The surface this binder covered, on a Rap1a immunity protein domain-containing protein from Chromatiaceae, was largely helical, with aromatic and small nonpolar side chains bordered by glutamates. The binder was a 63-residue minibinder with two helices.

Target sequence: MSVLRLPAMSLTAFFAAAVYALPASALQESNFNYETTEDLYQVCSVDPKEESSLPAVYACRAFIEATVQYHDAISDRKSMKRLICYPKGATIEGARTLFLDWARKNAANAQRMQEMPVVGLVRALAEKHPCK

Starting binder: DDDDDDDDDEEEYLKELEMIILLIAAFKLLRKALENGSKNDKQIEKIIRIAKRMIRSALRKFS

Folding the sequences together gives this model.
Amino acid sequence: MSVLRLPAMSLTAFFAAAVYALPASALQESNFNYETTEDLYQVCSVDPKEESSLPAVYACRAFIEATVQYHDAISDRKSMKRLICYPKGATIEGARTLFLDWARKNAANAQRMQEMPVVGLVRALAEKHPCK
Amino acid sequence: DDDDDDDDDEEEYLKELEMIILLIAAFKLLRKALENGSKNDKQIEKIIRIAKRMIRSALRKFS
């Protein structure tokens, strides 16, 4: 009985569809420990239009704001080299978008995604807005 | 007295930056919660919980 030759093709399509249609958010409480760049990626990936996502939206923006503010504050020190040169009119929302795009491209890179969140964020921002 | 390696200085800078950034971000969250005291109490509690997690994480990195 050779009638069942089609299951392999159907299973392949089914698996491909499942991978392509991954669930939206898998945000967990431990992501707010900010141990890794993956944690920051999860926190910043929430849908800002969802009311239940507001705490995570604020947490994402607060981290990015803090990073930008502190980097700017200490970039004039002689012992610290400036890493990010923001264009005029840059916004925190723009920075969030840049980080999300970078993290999506690097999502399979476990070494990068396991680094401290500030390292991943600075890599993303410096890649798009290098100094010189 | 010491001419340390620039690579080690950059790594220490990034670790200190992470700790300080977490503290700044936590204070921004706490301020947001206080400003919205008349808003949804459940969300305010979650914001405060997140800020406390960030402070704890920052203190662990410092020690």

At the outset, the binder's first helix lay along the target's Y58 to Y70 and reached M116 to V119. Its second helix met the target's E29 to E35 and E51 to Y58. All structures and binding changes here were computed by a model, and none was measured. Each mutant was built on the best binder so far, called the parent sequence.

## Mutant 1

The bottom line on L17I was improved predicted binding. In the first helix, L17 had touched the target's Y70 and V118, whereas I17 touched only Y70. Isoleucine branches closer to the backbone and may have fitted better, but the contacts alone did not explain the gain. The mutation was carried forward.

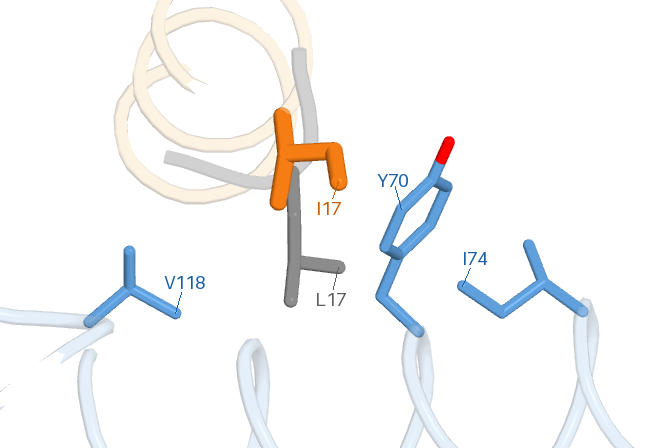
L17I near target Y70, I74 and V118, with the old side chain gray, the new one orange and target residues blue. Here and below, any dashes link polar atoms that lie close in one sampled model; the text goes by what most predictions agree on, which may be fewer bonds.

## Mutant 2

The short version for K28T+K46G+I47V was likely worse binding. Binder K28 had formed a salt bridge with target E65 and a hydrogen bond to Q69; threonine kept only the contact with A62. In the second helix, G46 scarcely grazed target P55, and V47 no longer reached Y58. Binder K32 picked up E65, but shortening three side chains probably gave away too much.

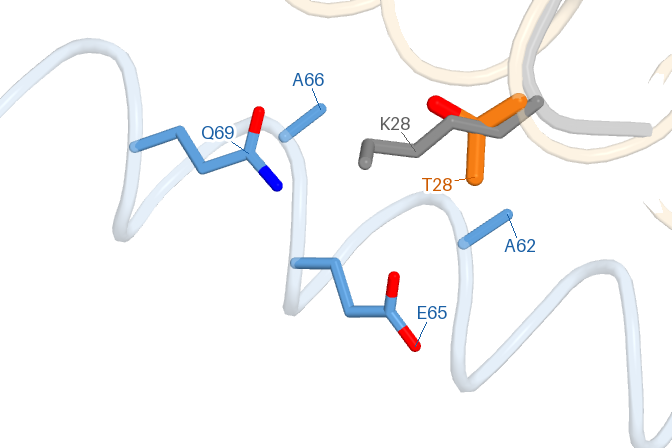
K28T near target A62, E65, A66 and Q69.

## Mutant 3

Applied to the parent sequence, Q43L+I50A was predicted to strongly disfavor binding. Binder Q43 had hydrogen-bonded to the backbone of target E51, while I50 rested against target F32 and P55. Leucine cannot make that bond and alanine covers less surface, but the model could not place this mutant reliably, leaving the cause open.

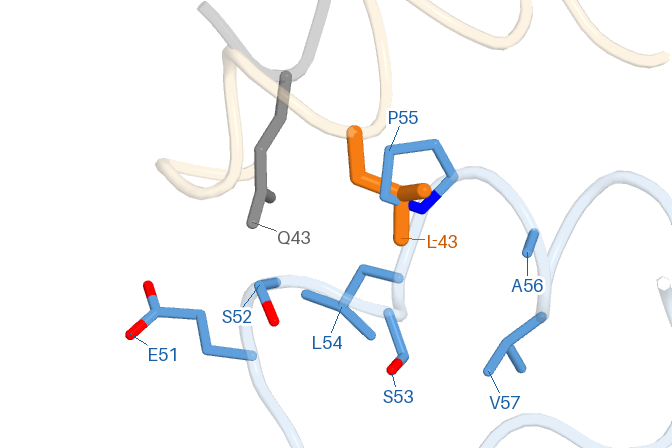
Q43L, overlaid on the parent's pose, near target E51 to V57.

## Mutant 4

The binding call for I21N+K28N was a large predicted loss, with no dependable bound structure. Binder I21 had sat among target F63, A66, T67, Y70 and V118, where burying a polar amide would probably be costly. N28 also lacked the charge that had paired with target E65. Either mutation could have been responsible.

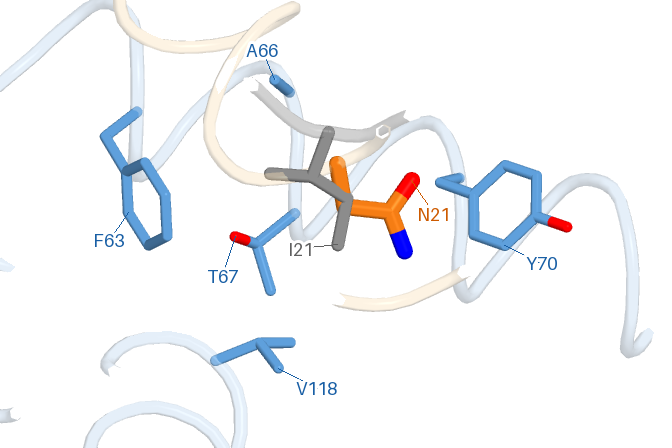
I21N, overlaid on the parent's pose, near target F63, A66, T67, Y70 and V118.

## Mutant 5

For L29V+K32L+R60Y, the bottom line was essentially unaffected predicted binding, so the parent sequence stayed. Binder V29 kept target Y58 and A59 but lost A62, and L32 lay against Y58 as lysine had. Y60 gave up arginine's salt bridge with target E35, suggesting that this bridge was dispensable or its loss was offset.

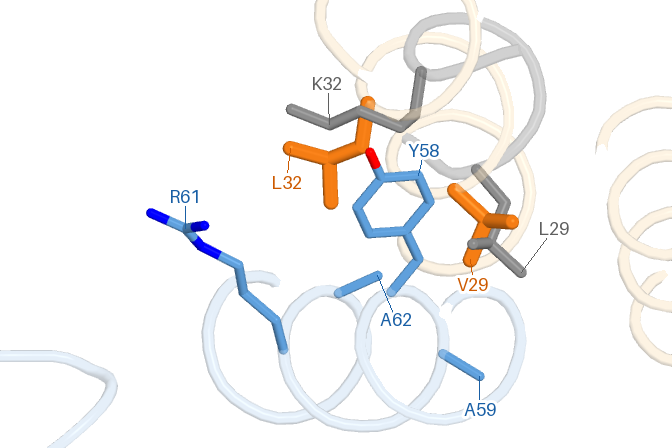
L29V+K32L near target Y58, A59, R61 and A62.

## Mutant 6

In short, Q43H+K46Y+I50K likely bound far worse. All three original side chains had touched target P55, and the mutant's placement was too uncertain to read new contacts. Putting a charge where I50 had met target F32 was one plausible cause, and the bulk of Y46 another.

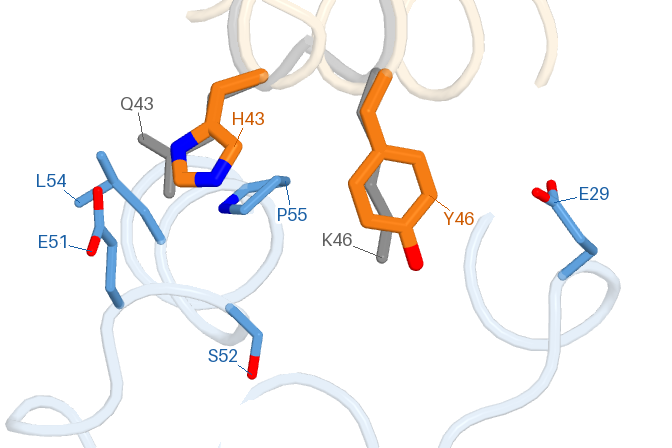
Q43H+K46Y near target E29, E51, S52, L54 and P55.

## Mutant 7

Applied to the parent sequence, L14I+E18L favored binding in the prediction, and both mutations were kept. Binder I14 retained target M116 and added V119. L18 retained glutamate's contacts with target M116 and P117 and added F63. This nonpolar patch probably suited leucine better than a carboxylate, which is costly to strip of water, though neither mutation was tested alone.

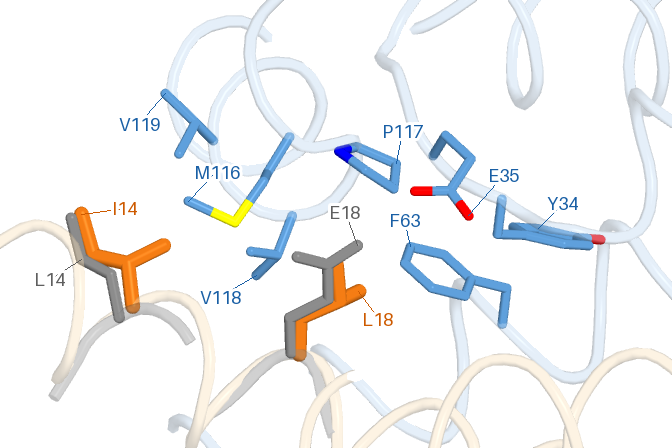
L14I+E18L near target Y34, E35, F63 and M116 to V119.

## Mutant 8

The computed binding call for K28R+Q43V was no real change, and neither was kept. Binder R28 preserved the salt bridge with target E65 but lost A62 and Q69. V43 touched only target P55, giving up L54 and the hydrogen bond to E51. Neither lost hydrogen bond appeared essential in this combination.

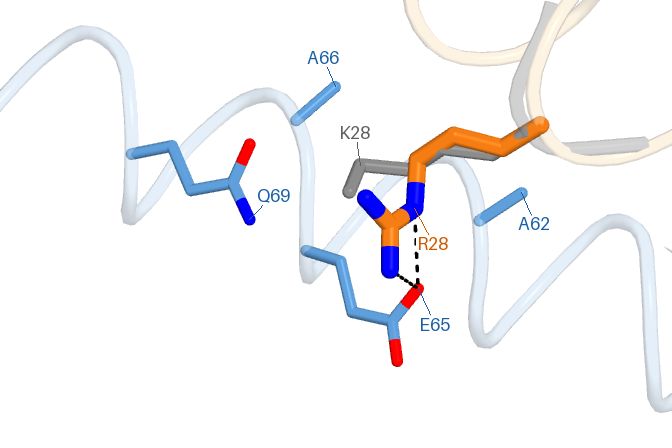
K28R near target A62, E65, A66 and Q69.

## Mutant 9

The bottom line on Q43L alone was much poorer predicted binding, without a trustworthy bound structure. This mutation could therefore have sufficed to sink mutant 3. Losing the hydrogen bond to target E51 was an incomplete explanation, because valine had lost it too. Leucine's shape may have fitted badly beside target L54 and P55.

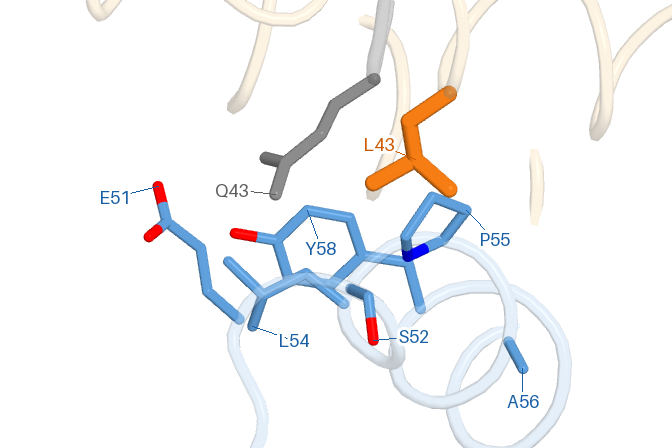
Q43L, overlaid on the parent's pose, near target E51, S52, L54, P55, A56 and Y58.

## Mutant 10

The short version for I21Y+R60H+K61R was likely far worse binding, and the model settled on no clear arrangement. Tyrosine may have been too large for the site that binder I21 filled between target F63 and Y70. However, binder R60 and K61 had both paired with target E35, so their replacement could also have contributed.

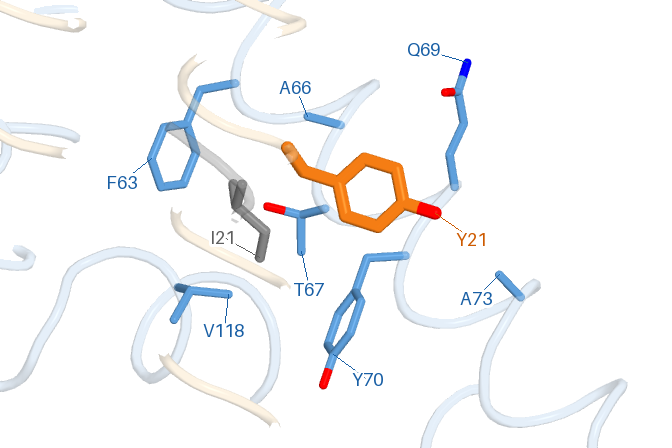
I21Y near target F63, A66, T67, Q69, Y70, A73 and V118.

## Mutant 11

Introduced into the parent sequence, I17L+S57E was expected to strongly disfavor binding, and its placement was unreliable. I17L restored a leucine that had been accommodated beside target Y70 at the start, making S57E the likelier suspect. Binder S57 had hydrogen-bonded to the backbone of target N33, and a longer, negative side chain might have crowded that spot or repelled target E35.

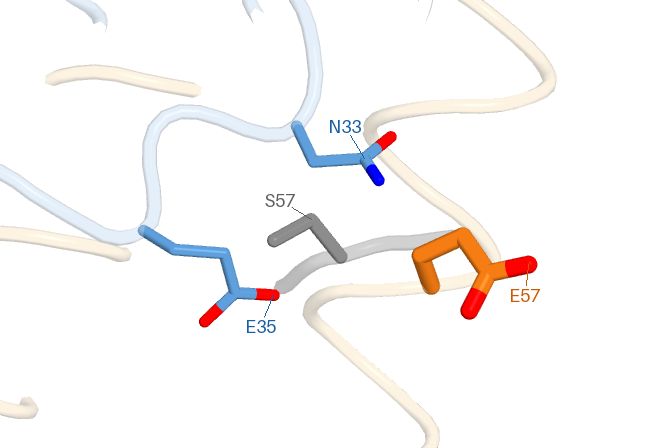
S57E, overlaid on the parent's pose, near target N33 and E35.

## Mutant 12

The binding call for K32I+Q43H was a predicted gain, and the pair joined the parent sequence. Binder I32 offered a wholly nonpolar side chain to target Y58. H43 preserved the hydrogen bond to the target's E51 backbone and the contacts with L54 and P55, while also leaning against E51. The credit could not be divided, but the result pointed toward K46Y or I50K as the trouble in mutant 6.

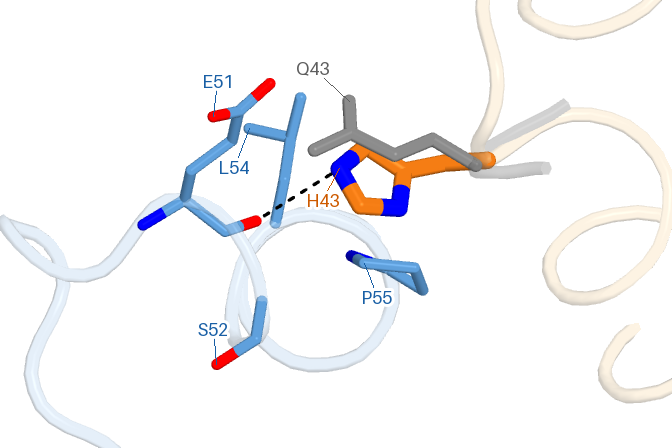
Q43H near target E51, S52, L54 and P55.

## Mutant 13

For D7E+F27A+S38V, the bottom line was improved predicted binding, and all three were retained. Binder positions 7 and 27 had no consistent target contact before or after. In the connecting loop, V38 reached target Y58, which serine had not. Binder N36 also met Y58 and I32 added target R61 and A62, while L29 and I47 lost some contacts. Repacking around the tyrosine may have helped, though no single mutation was isolated.

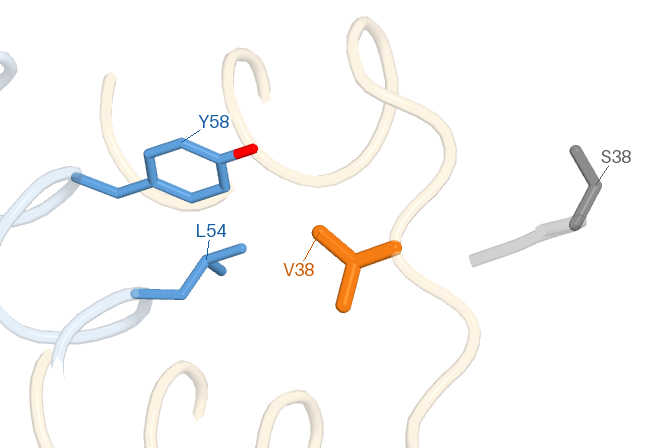
S38V near target L54 and Y58, with the old binder overlaid on the new pose.

## Mutant 14

The short version for K46M was likely no change in binding, and lysine stayed. Both side chains lay against target F32 and P55 from the second helix. The long, flexible chain they share seemed to matter more than lysine's charge.

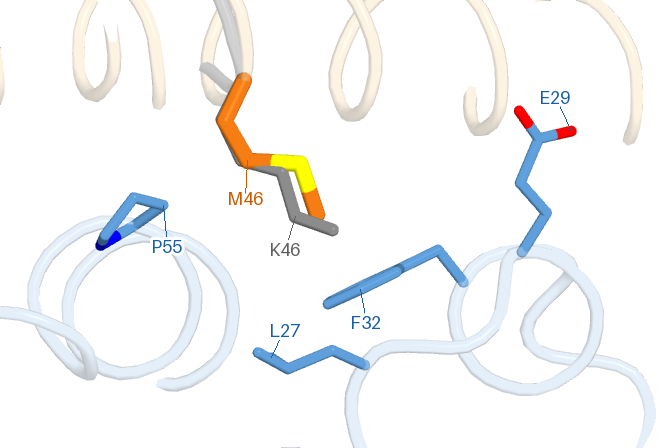
K46M near target L27, E29, F32 and P55.

## Mutant 15

Applied to the parent sequence, K46M+S63Q was binding-neutral in the model and was not adopted. Binder M46 again matched lysine's contacts with target F32 and P55. Position 63, at the binder's very end, had no lasting target contact as serine or glutamine.

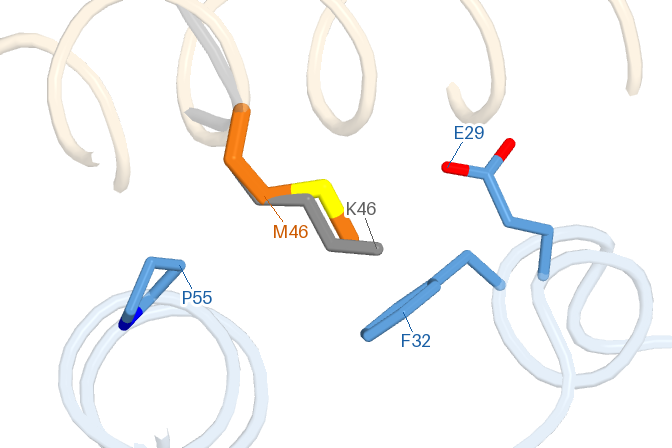
K46M near target E29, F32 and P55.

## Mutant 16

The predicted binding call for I44L was no change, so isoleucine remained. Although next to H43 in the binder's second helix, neither residue engaged the target consistently, which fitted the neutral result.

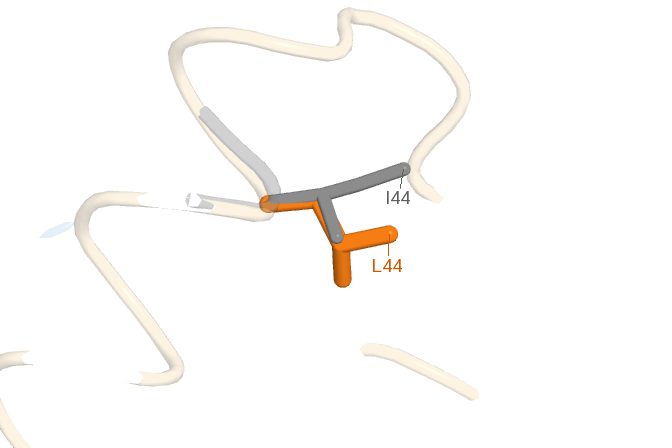
I44L, with no target residue close enough to draw.

## Mutant 17

The bottom line on E45K+K46M was unaffected predicted binding, and the parent sequence stood. Binder M46 kept target F32 and P55 once more. Position 45 had no stable target partner with either charge, which probably explained why reversing it mattered so little.

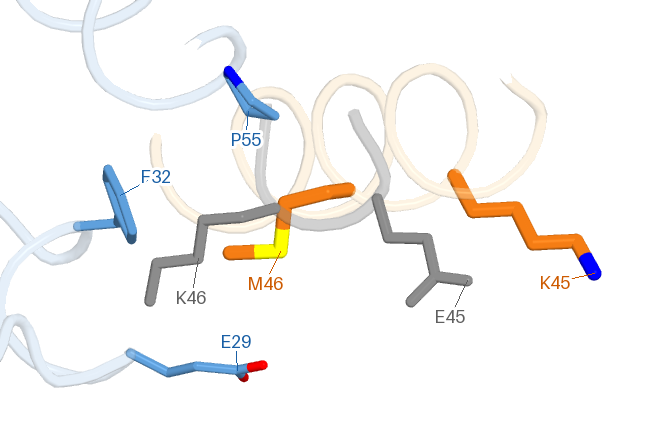
E45K+K46M near target E29, F32 and P55.

## Mutant 18

In brief, I50M+R53V+M54Y likely bound far worse, and no convincing complex emerged. Binder R53 had formed a salt bridge with target E29 and a hydrogen bond to N33, neither possible for valine's side chain. Tyrosine may have crowded the place M54 held against target Y34 and A59, while I50M altered the side chain facing F32 and P55. Their effects could not be separated.

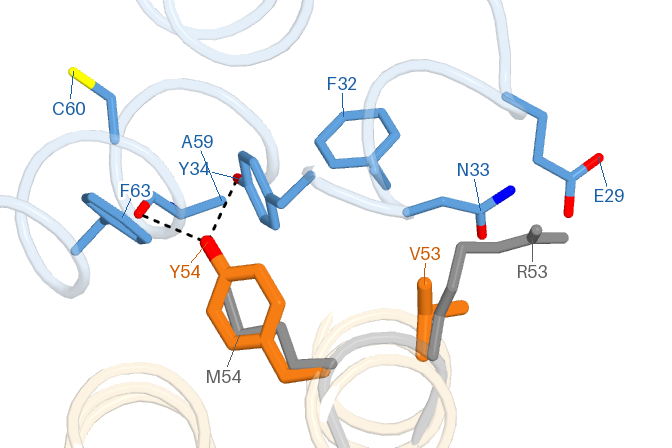
R53V+M54Y near target E29, F32, N33, Y34, A59, C60 and F63.

## Mutant 19

Applied to the parent sequence, I32W disfavored binding in the prediction and was dropped. Binder I32 had touched target Y58, R61 and A62, but tryptophan kept only Y58. Binder K28 also lost target A62 and N36 lost Y58, although L29 regained A59. The broad, rigid ring apparently disturbed packing where slimmer side chains had fitted.

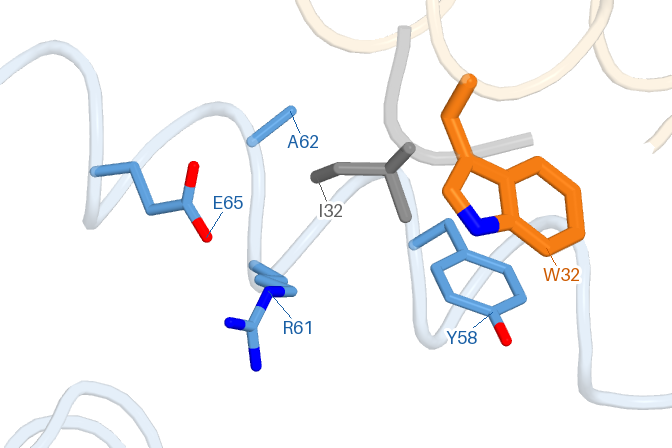
I32W near target Y58, R61, A62 and E65.

## The resulting binder

The best design was mutant 13, carrying D7E+L14I+L17I+E18L+F27A+K32I+S38V+Q43H. It was predicted to bind far better than the start, with a confidently modelled interface.

Final binder: DDDDDDEDDEEEYIKEILMIILLIAAAKLLRIALENGVKNDKHIEKIIRIAKRMIRSALRKFS

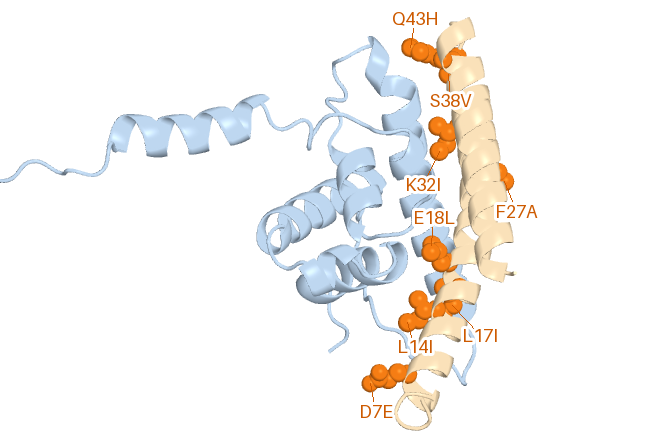
The whole final complex, with the target pale blue, the binder pale orange and side chains that differ from the start as orange spheres.

Along the binder's first helix, the predictions favored medium-sized aliphatic side chains: I14 and L18 at target M116 and its neighbors, I17 at Y70, and I21 between F63 and Y70. Binder I32 and loop residue V38 covered target Y58. A long, positive side chain at binder position 28 suited target E65.

On the second helix, the favored pattern was H43 at the target's E51 backbone, lysine or methionine at 46 and I50 against target F32 and P55, and M54 against Y34. Binder R53, S57 and K61 supplied polar partners for target E29, N33 and E35, though none was tested alone.

The clearest things to avoid were leucine at binder position 43 and tryptophan at 32. With less certainty, since they came in combinations, the predictions also argued against asparagine or tyrosine at 21, short side chains at 28, glutamate at 57, and replacing I50, R53 or M54.